Designing a minibinder for a Campylobacter jejuni metallohydrolase

The target, a D-Ala-D-Ala carboxypeptidase family metallohydrolase, has this sequence: MKNNPYFKESEFKCKCGKCELPQNVPSDELIDILCEIREHYNAPVIINSGYRCKEHNAEVGGAPKSQHTLGSAADFVVKGVKTEEVHQYVLNTYGERGLGIA

The starting binder, 69 residues long, is: MSLEEIAEKYLSELFDPSMEKFVKMHAKIIAKKIIKKGLGEKELIEKLKDLYGDKNPKNKDYSKLFLLD

Structure prediction before any mutation:
């Protein structure tokens, strides 16, 4: 995981408790954008799920090739900001850069 | 329907009409990846569900950020 001012590797580790965060996971672009969201809202960004190993991903009903298993997805909330507002901001700001939000 | 049209229909049901530009762009990207792999509609729908979820209200309590790789 790249160095950044807001997030630690422990926030993105698989919740199975049995595996390490792979090298270069989460992707640099994902970390950069999460940091930009954190700065934009000036509010805590809470990571609910980051990297998932294939075993844990299957346990939670994720698809076999889920972006979480690749280190290219994160589930999060911005404290005090409605999910709908975050969706609009991200789509308007990053949608043309090949970034999705659900 | 083409794979792009299928993806566009799926995404348009999830987003407000004002987001039509992004729906079309993301549908194109995702469908192109499925086509390059020689896959079909089943795999496309599975990928869309994985990325964007279904219409389950629980999926609306948090945001999922992901790269369209």
């Amino acid at each position: 995981m790249k160095n950044n001012p807001y997030f630690k590797e422990s926030e993105f580790k698989c919740k199975c408790g049995k595996c390490e965060l792979p090298q270069n996971v989460p992707s640099d672009e994902l970390i950069d954008i999460l940091c930009e969201i954190r700065e934009h809202y000036n509010a805590p960004v809470i990571i609910n799920s980051g990297y998932r190993c294939k075993e844990h991903n299957a346990e939670v009903g994720g698809a076999p090739k889920s972006q979480h298993t690749l280190g290219s997805a994160a589930d999060f909330v911005v404290k005090g900001v409605k999910t709908e507002e975050v969706h609009q901001y991200v789509l308007n700001t990053y949608g043309e850069r090949g970034l999705g939000i659900a | 329907m083409s794979l792009e049209e299928i993806a566009e229909k799926y995404l348009s049901e999830l987003f407000d009409p004002s987001m039509e530009k992004f729906v079309k762009m993301h549908a194109k990207i995702i469908a192109k990846k499925i086509i390059k792999k020689g896959l079909g509609e089943k795999e496309l729908i599975e990928k869309l569900k994985d990325l964007y979820g279904d219409k389950n209200p629980k999926n609306k309590d948090y945001s999922k950020l992901f790269l369209l790789d």

At the site, the binder's strand, Ser63 to Leu67, forms backbone hydrogen bonds with target Ser72, Ala74 and Phe76 on one side and Gly100 and Ala102 on the other. The binder's second helix and a nearby loop lie against the region around target Leu91, while its third helix reaches target Gln67.

All structures here are computed, and every effect on binding comes from a calculation rather than an experiment. Each trial mutates the binder and is compared with the working design, the best so far. Negative means a poorer predicted interface.

Q: In trial 1, what do Asp50→Glu, Leu51→Gln and Phe66→Met do?

A: The predicted effect is negative, and the binder cannot be placed reliably. The two helix residues had touched target Ala63, Ser66 and Gln67, while Phe66 covered target Ala73, Gly100 and Ile101. Flexible methionine may cover that small-residue surface less well than a flat ring.

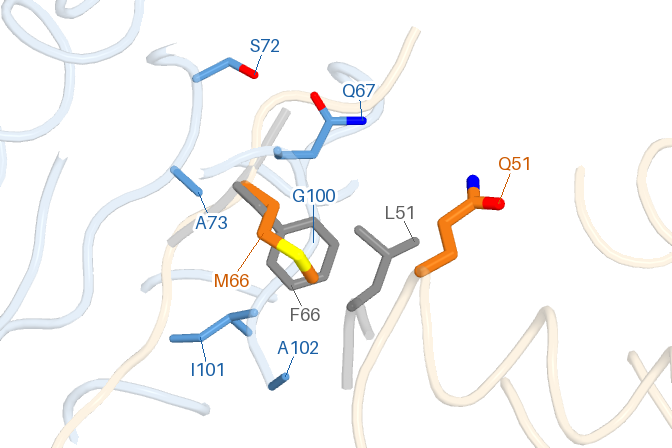
Phe66→Met and Leu51→Gln near target Gln67, Ala73 and Gly100, with old side chains gray, new ones orange and target residues blue. These views use one predicted model apiece and draw its polar contacts as dashes; a bond that most other predictions lack is treated as absent in the text.

Q: Trial 2 combines Tyr62→Arg, Lys64→Phe and Asp69→Leu. What follows?

A: The predicted effect is negative, with the binder's position uncertain. Tyr62 had rested on target Asp75, Lys64 bonded through its backbone to target Ala102, and Asp69 hydrogen-bonded to target Gln67. Leucine's side chain cannot make that bond, though any of the three could be responsible.

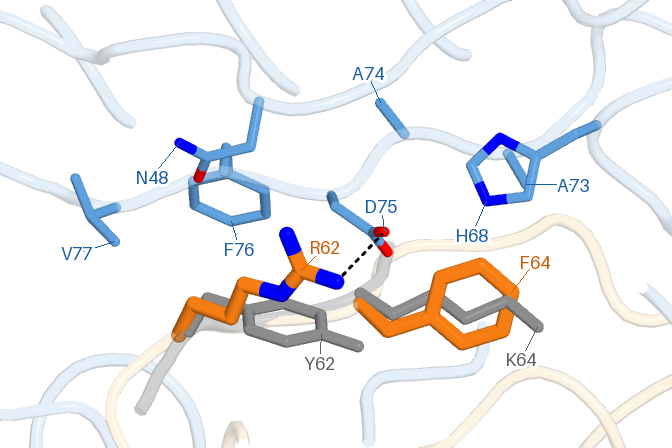
Lys64→Phe and Tyr62→Arg near target His68, Asp75 and Val77.

Q: How do His26→Ser and Leu65→Phe fare in trial 3?

A: Their predicted effect is negative, and no dependable complex emerges. Strand residue Leu65 had nestled among target Leu30, Ile33, Leu34, Phe76 and Leu99, a greasy pocket that may not suit a rigid ring. Serine may also be too short to keep His26's hydrogen bond to the target's Gly95 backbone.

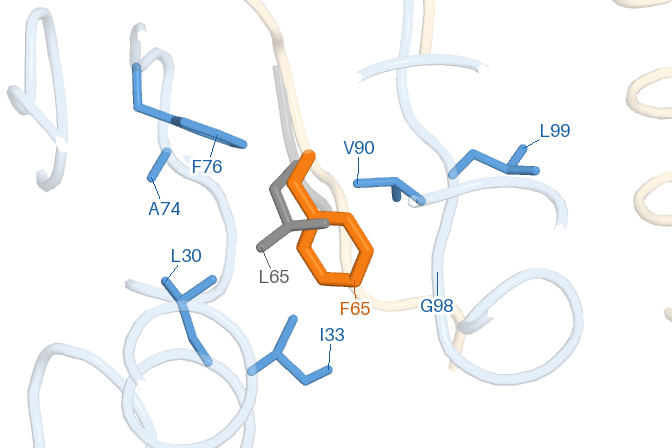
Leu65→Phe near target Leu30, Ile33 and Phe76.

Q: What about Phe15→Tyr, Lys47→Leu and Asp69→Gly in trial 4?

A: The predicted effect is neutral, and the working design stays. Tyr15 keeps the contact with target Leu91 and adds a hydrogen bond to the target's Ile101 backbone. Position 47 was marginal anyway, and Gly69 gives up the bond to target Gln67. Binder Lys64 gains contacts with target His68 and Asp75 but nears the like-charged Arg52. Gains and losses may cancel.

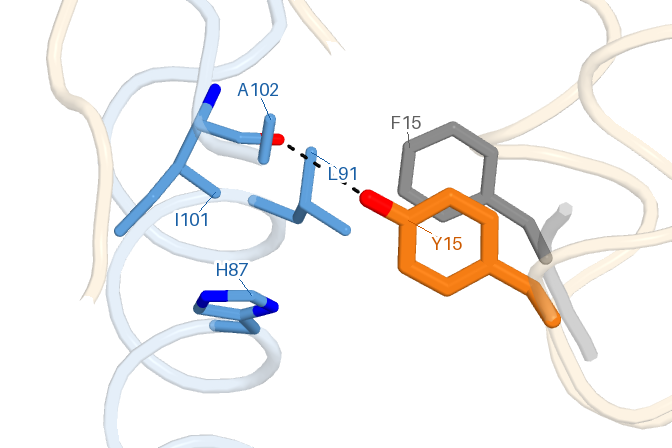
Phe15→Tyr near target Leu91 and Ile101.

Q: Trial 5 brings Leu65→Val, Phe66→Met and Asp69→Glu. What happens?

A: The predicted effect is negative, leaving no trustworthy placement. Valine is shorter than leucine and may underfill the pocket at target Leu30 and Ile33, while the ring over target Gly100 is removed too.

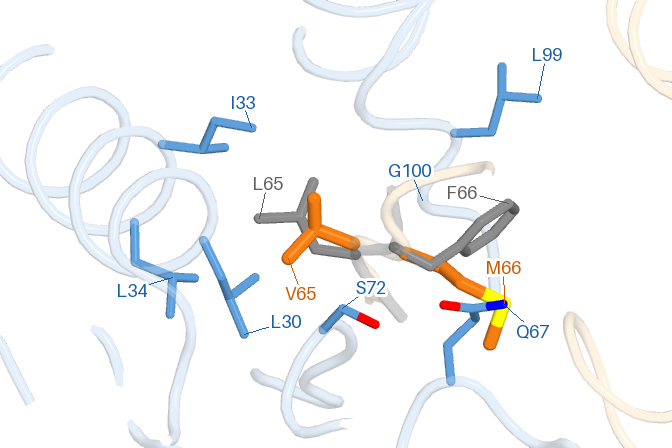
Leu65→Val and Phe66→Met near target Leu30, Ile33 and Gly100.

Q: Where do Phe15→Arg, Met19→Val and Asp69→Glu lead in trial 6?

A: To a negative predicted effect and an unresolved binding position. Loop residues Phe15 and Met19 had both touched target Leu91. A charge and a shorter side chain may cover that hydrophobic spot poorly, although the tail mutation could also contribute.

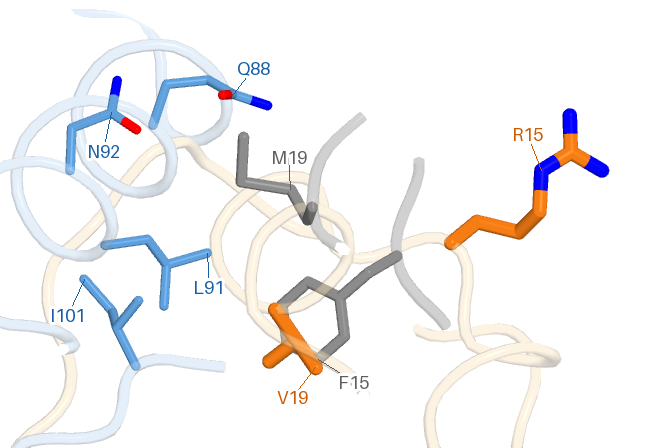
Met19→Val and Phe15→Arg, overlaid on the earlier design's pose, near target Gln88 and Leu91.

Q: What comes of Leu51→Phe and Leu65→Lys in trial 7?

A: The predicted effect is negative, and the docking is doubtful. Leu51 had leaned on target Gln67, but the likelier cause is position 65, where lysine would bring a charge into a hydrophobic pocket.

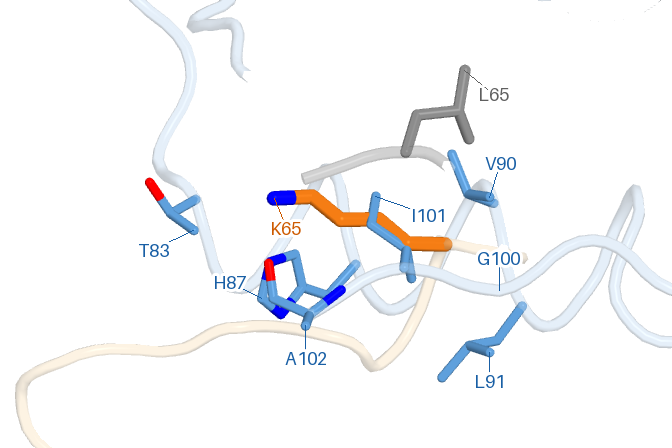
Leu65→Lys, overlaid on the earlier design's pose, near target His87, Val90 and Ile101.

Q: Trial 8 makes Phe22→Leu, Asn56→Asp and Lys64→Ala. What is the result?

A: The predicted effect is positive, and all three enter the working design. Leu22, in the second helix, keeps target Leu91 and trades Asn92 and Gly95 for the hydrophobic Ile101. Ala64 retains the backbone bond to target Ala102 and now also nestles against it. Removing lysine may ease repulsion from target Arg52. Position 56 has no stable target contact before or after, and no single mutation can be credited.

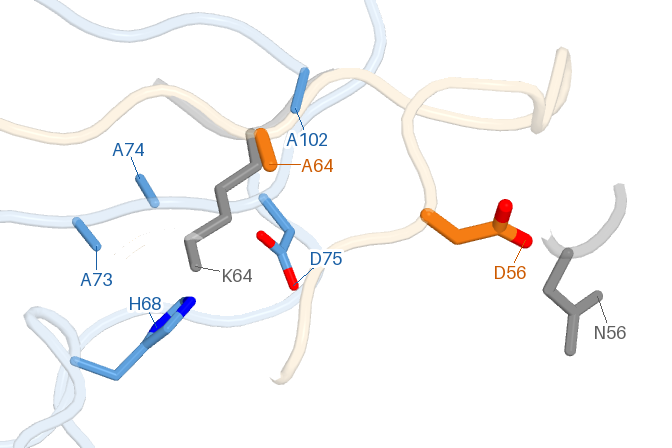
Lys64→Ala and Asn56→Asp near target His68, Asp75 and Ala102.

Q: How does trial 9, with Lys55→Leu and Phe66→Ala, compare?

A: Its predicted effect is strongly negative, with no reliable model of the complex. Lys55 had touched target Ala102, while Phe66 spanned target Gln67, Ala73 and Gly100 to Ala102. Alanine's methyl group probably leaves much of that surface bare.

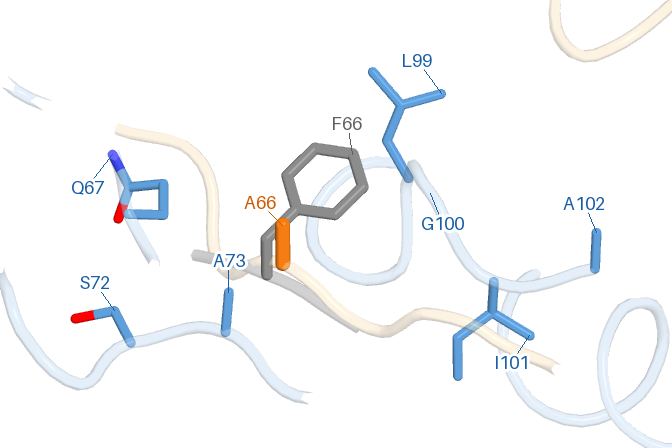
Phe66→Ala near target Gln67, Ala73 and Gly100.

Q: What do Leu22→Met, Leu51→Glu and Ala64→Val bring in trial 10?

A: A negative predicted effect. Met22 loses target Ile101, Glu51 only grazes target Gln67, and Val64 keeps its backbone bond to target Ala102 but loses the close fit. Binder Lys21 and Met25 also slip off target Leu91, suggesting a general loosening.

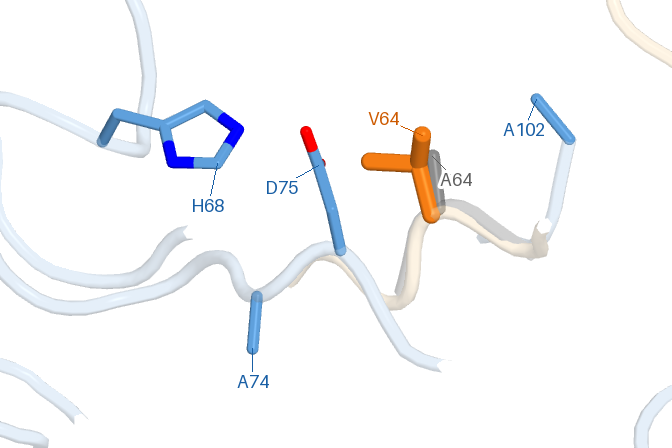
Ala64→Val near target Asp75 and Ala102.

Q: Trial 11 pairs Ser63→Ala with Leu67→Ser. What happens?

A: The predicted effect is strongly negative, and the binder's location becomes unclear. These residues mark the strand's ends, with Ser63 against target Phe76 and Leu67 against target Glu29 and Ser72. Both side chains shrink, and this trial alone cannot separate their effects.

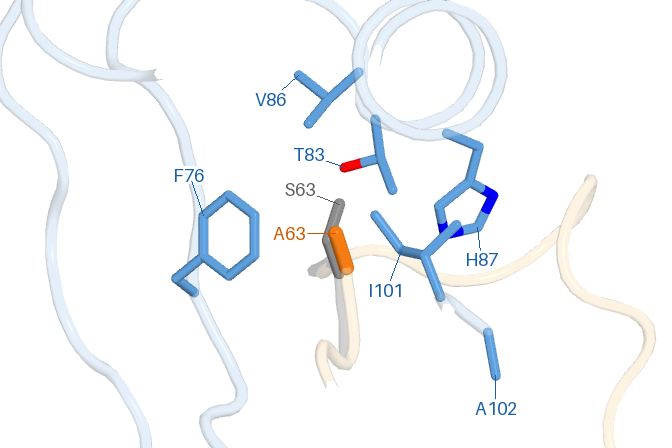
Ser63→Ala near target Phe76 and His87.

Q: What follows from Met25→Lys, Ile29→Leu and Leu67→Lys in trial 12?

A: The predicted effect is negative, without a convincing bound arrangement. Helix residues Met25 and Ile29 had covered target Leu91, Gly95, Glu96 and Gly98. Although the new lysines could approach target Glu96 and Glu29, nonpolar coverage may matter more here than opposite charge.

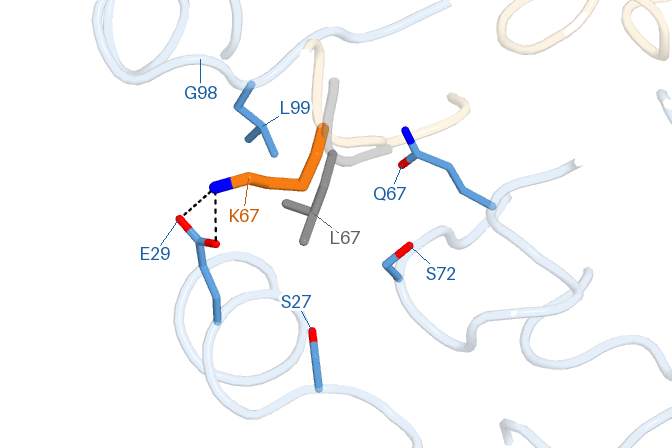
Leu67→Lys near target Glu29 and Ser72.

Q: And Met19→Gln with Ser63→Ala, in trial 13?

A: The predicted effect is strongly positive, and both join the working design. Met19 had only brushed target His87 and Gln88, whereas glutamine's amide hydrogen-bonds to His87. Ala63 preserves the backbone bond and contact with target Phe76. Binder Asp50 and Lys55 gain bonds to the target backbone, though binder Lys60 loses its salt bridge to target Glu84. Since Ala63 is accommodated here, Leu67→Ser looks the likelier problem in trial 11.

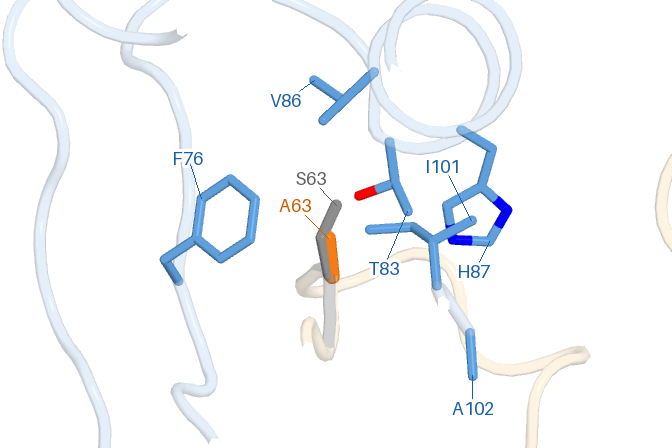
Ser63→Ala near target Phe76, Thr83 and His87.

Q: What do Lys21→Ala, Ala64→Met and Leu68→Met do in trial 14?

A: Their predicted effect is positive, so the working design takes all three. Met64 reaches target Asp75 while keeping the backbone bond to Ala102, perhaps because it offers length without charge or branching. Met68 still holds target Gly98 and Leu99 but leaves Gly100, and Ala21 scarcely reaches target Leu91. Binder Asp54 gains contacts with target Ser66 and His68, so the benefit may be partly indirect.

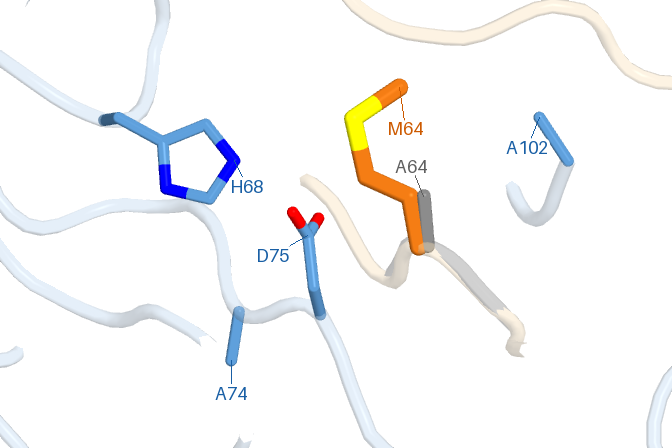
Ala64→Met near target His68, Asp75 and Ala102.

Q: Trial 15 introduces Leu51→Ser and Pro57→Asn. How does it fare?

A: The predicted effect is strongly negative, and placement is unreliable. Leu51 had met target Gln67, and Pro57 target Ala102. Small polar replacements may weaken both contacts, and losing proline could loosen the loop leading into the strand.

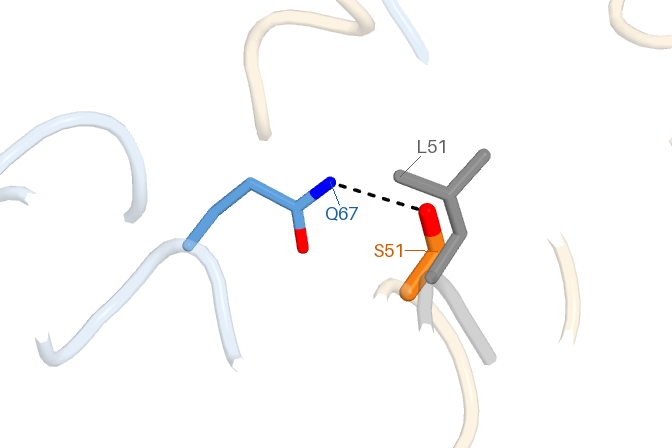
Leu51→Ser beside target Gln67.

Q: What about Ala21→Leu, Ile29→Lys and Leu65→Ile in trial 16?

A: A strongly negative effect is predicted, with no settled position for the binder. Isoleucine branches closer to the backbone than leucine and may fit the pocket at target Leu30 and Ile33 poorly. Lysine could equally disturb Ile29's contacts with target Glu96 and Gly98.

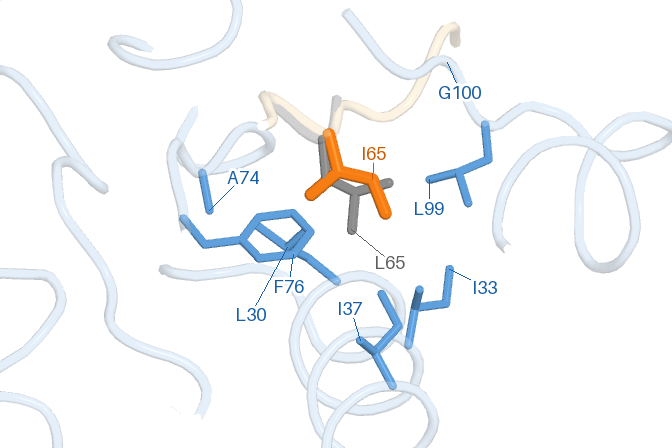
Leu65→Ile near target Leu30, Ile33 and Phe76.

Q: Where do Asp50→Ser and Leu65→Arg lead in trial 17?

A: The predicted effect is strongly negative, and the complex is poorly defined. Asp50 had touched only target Lys65. The binder's own position 65 seems the larger issue, since burying arginine among hydrophobic target side chains would be costly.

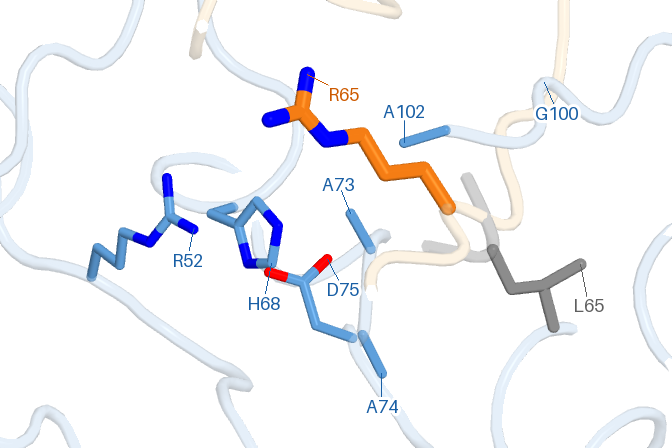
Leu65→Arg near target Arg52, His68 and Asp75.

Q: Trial 18 combines Phe15→Tyr, Ala21→Leu and Ile29→Ala. What results?

A: The predicted effect is strongly negative. Tyr15 trades contact with target Ala102 for a bond to the Ile101 backbone, and Leu21 gains a firmer hold on target Leu91. Ala29, however, loses target Glu96 and Gly98. Tyr15 was tolerated in trial 4, which casts suspicion on Ala29, but the contacts do not fully explain so large a drop.

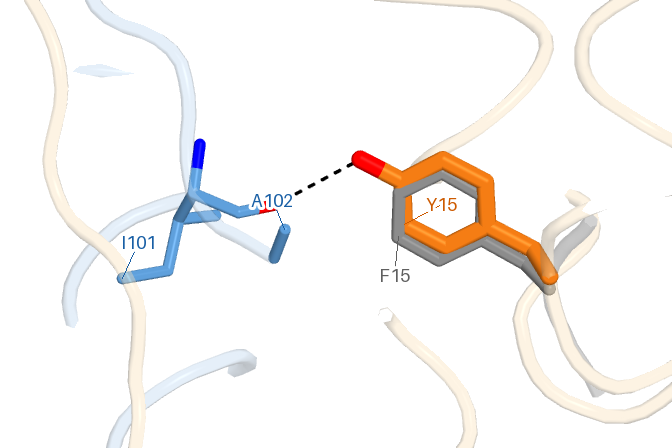
Phe15→Tyr near target Ile101 and Ala102.

Q: What do Ala21→Ser, Leu51→Pro and Lys60→Ser do in trial 19?

A: Their predicted effect is strongly negative, and the binder cannot be located with confidence. Proline may distort the helix facing target Gln67, while serine lacks the reach of Lys60, which lay along target Thr83 and Glu84. Ala21 had little contact to lose.

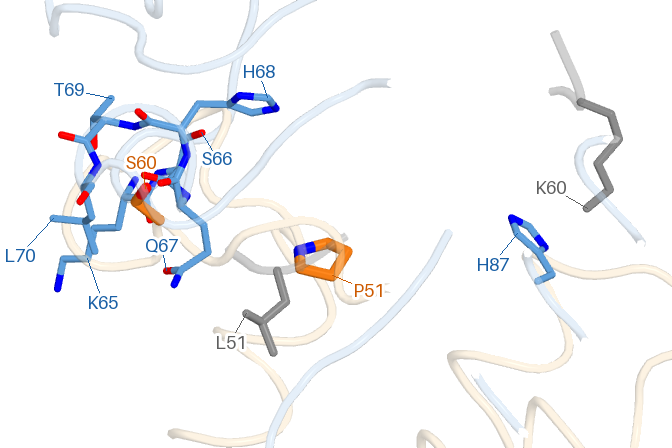
Lys60→Ser and Leu51→Pro, overlaid on the earlier design's pose, near target Lys65, Gln67 and His87.

The best design overall comes from trial 14 and includes the gains of trials 8 and 13. It carries Met19→Gln, Lys21→Ala, Phe22→Leu, Asn56→Asp, Ser63→Ala, Lys64→Met and Leu68→Met. Its interface is confidently modelled and predicted to be far better than the starting one.

Its sequence is: MSLEEIAEKYLSELFDPSQEALVKMHAKIIAKKIIKKGLGEKELIEKLKDLYGDKDPKNKDYAMLFLMD

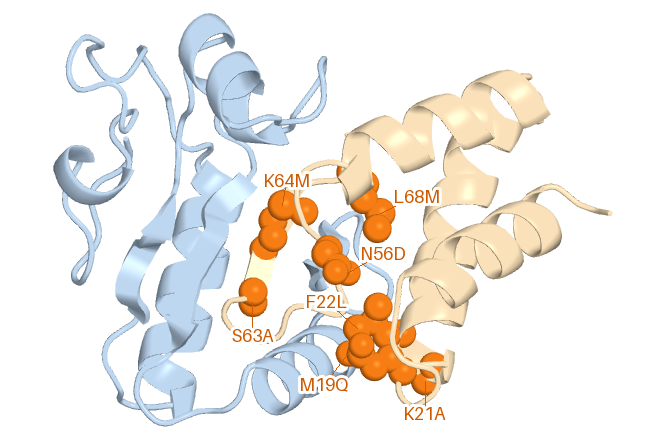
The final complex, with the target pale blue, the binder pale orange and side chains that differ from the start as orange spheres.

What does this target want from a binder? Because mutations always came in groups, the preferences are inferences. The predictions favor a strand at binder positions 63 to 67, bonded to the target backbone on both sides. They favor Leu65 in the hydrophobic pocket, aromatic Phe66 over target Ala73 and Gly100, and Leu67 by target Glu29 and Ser72. Alanine suits position 63, and an uncharged, unbranched side chain suits 64.

Around the strand, the predictions favor nonpolar binder residues at Leu22, Met25, Ile29 and Leu51, with polar groups where target partners await: Gln19 for His87, and Asp54 for Arg52 and Ser66. They disfavor charge or altered shape at binder position 65, smaller side chains at 29, 66 or 67, and replacing Leu51.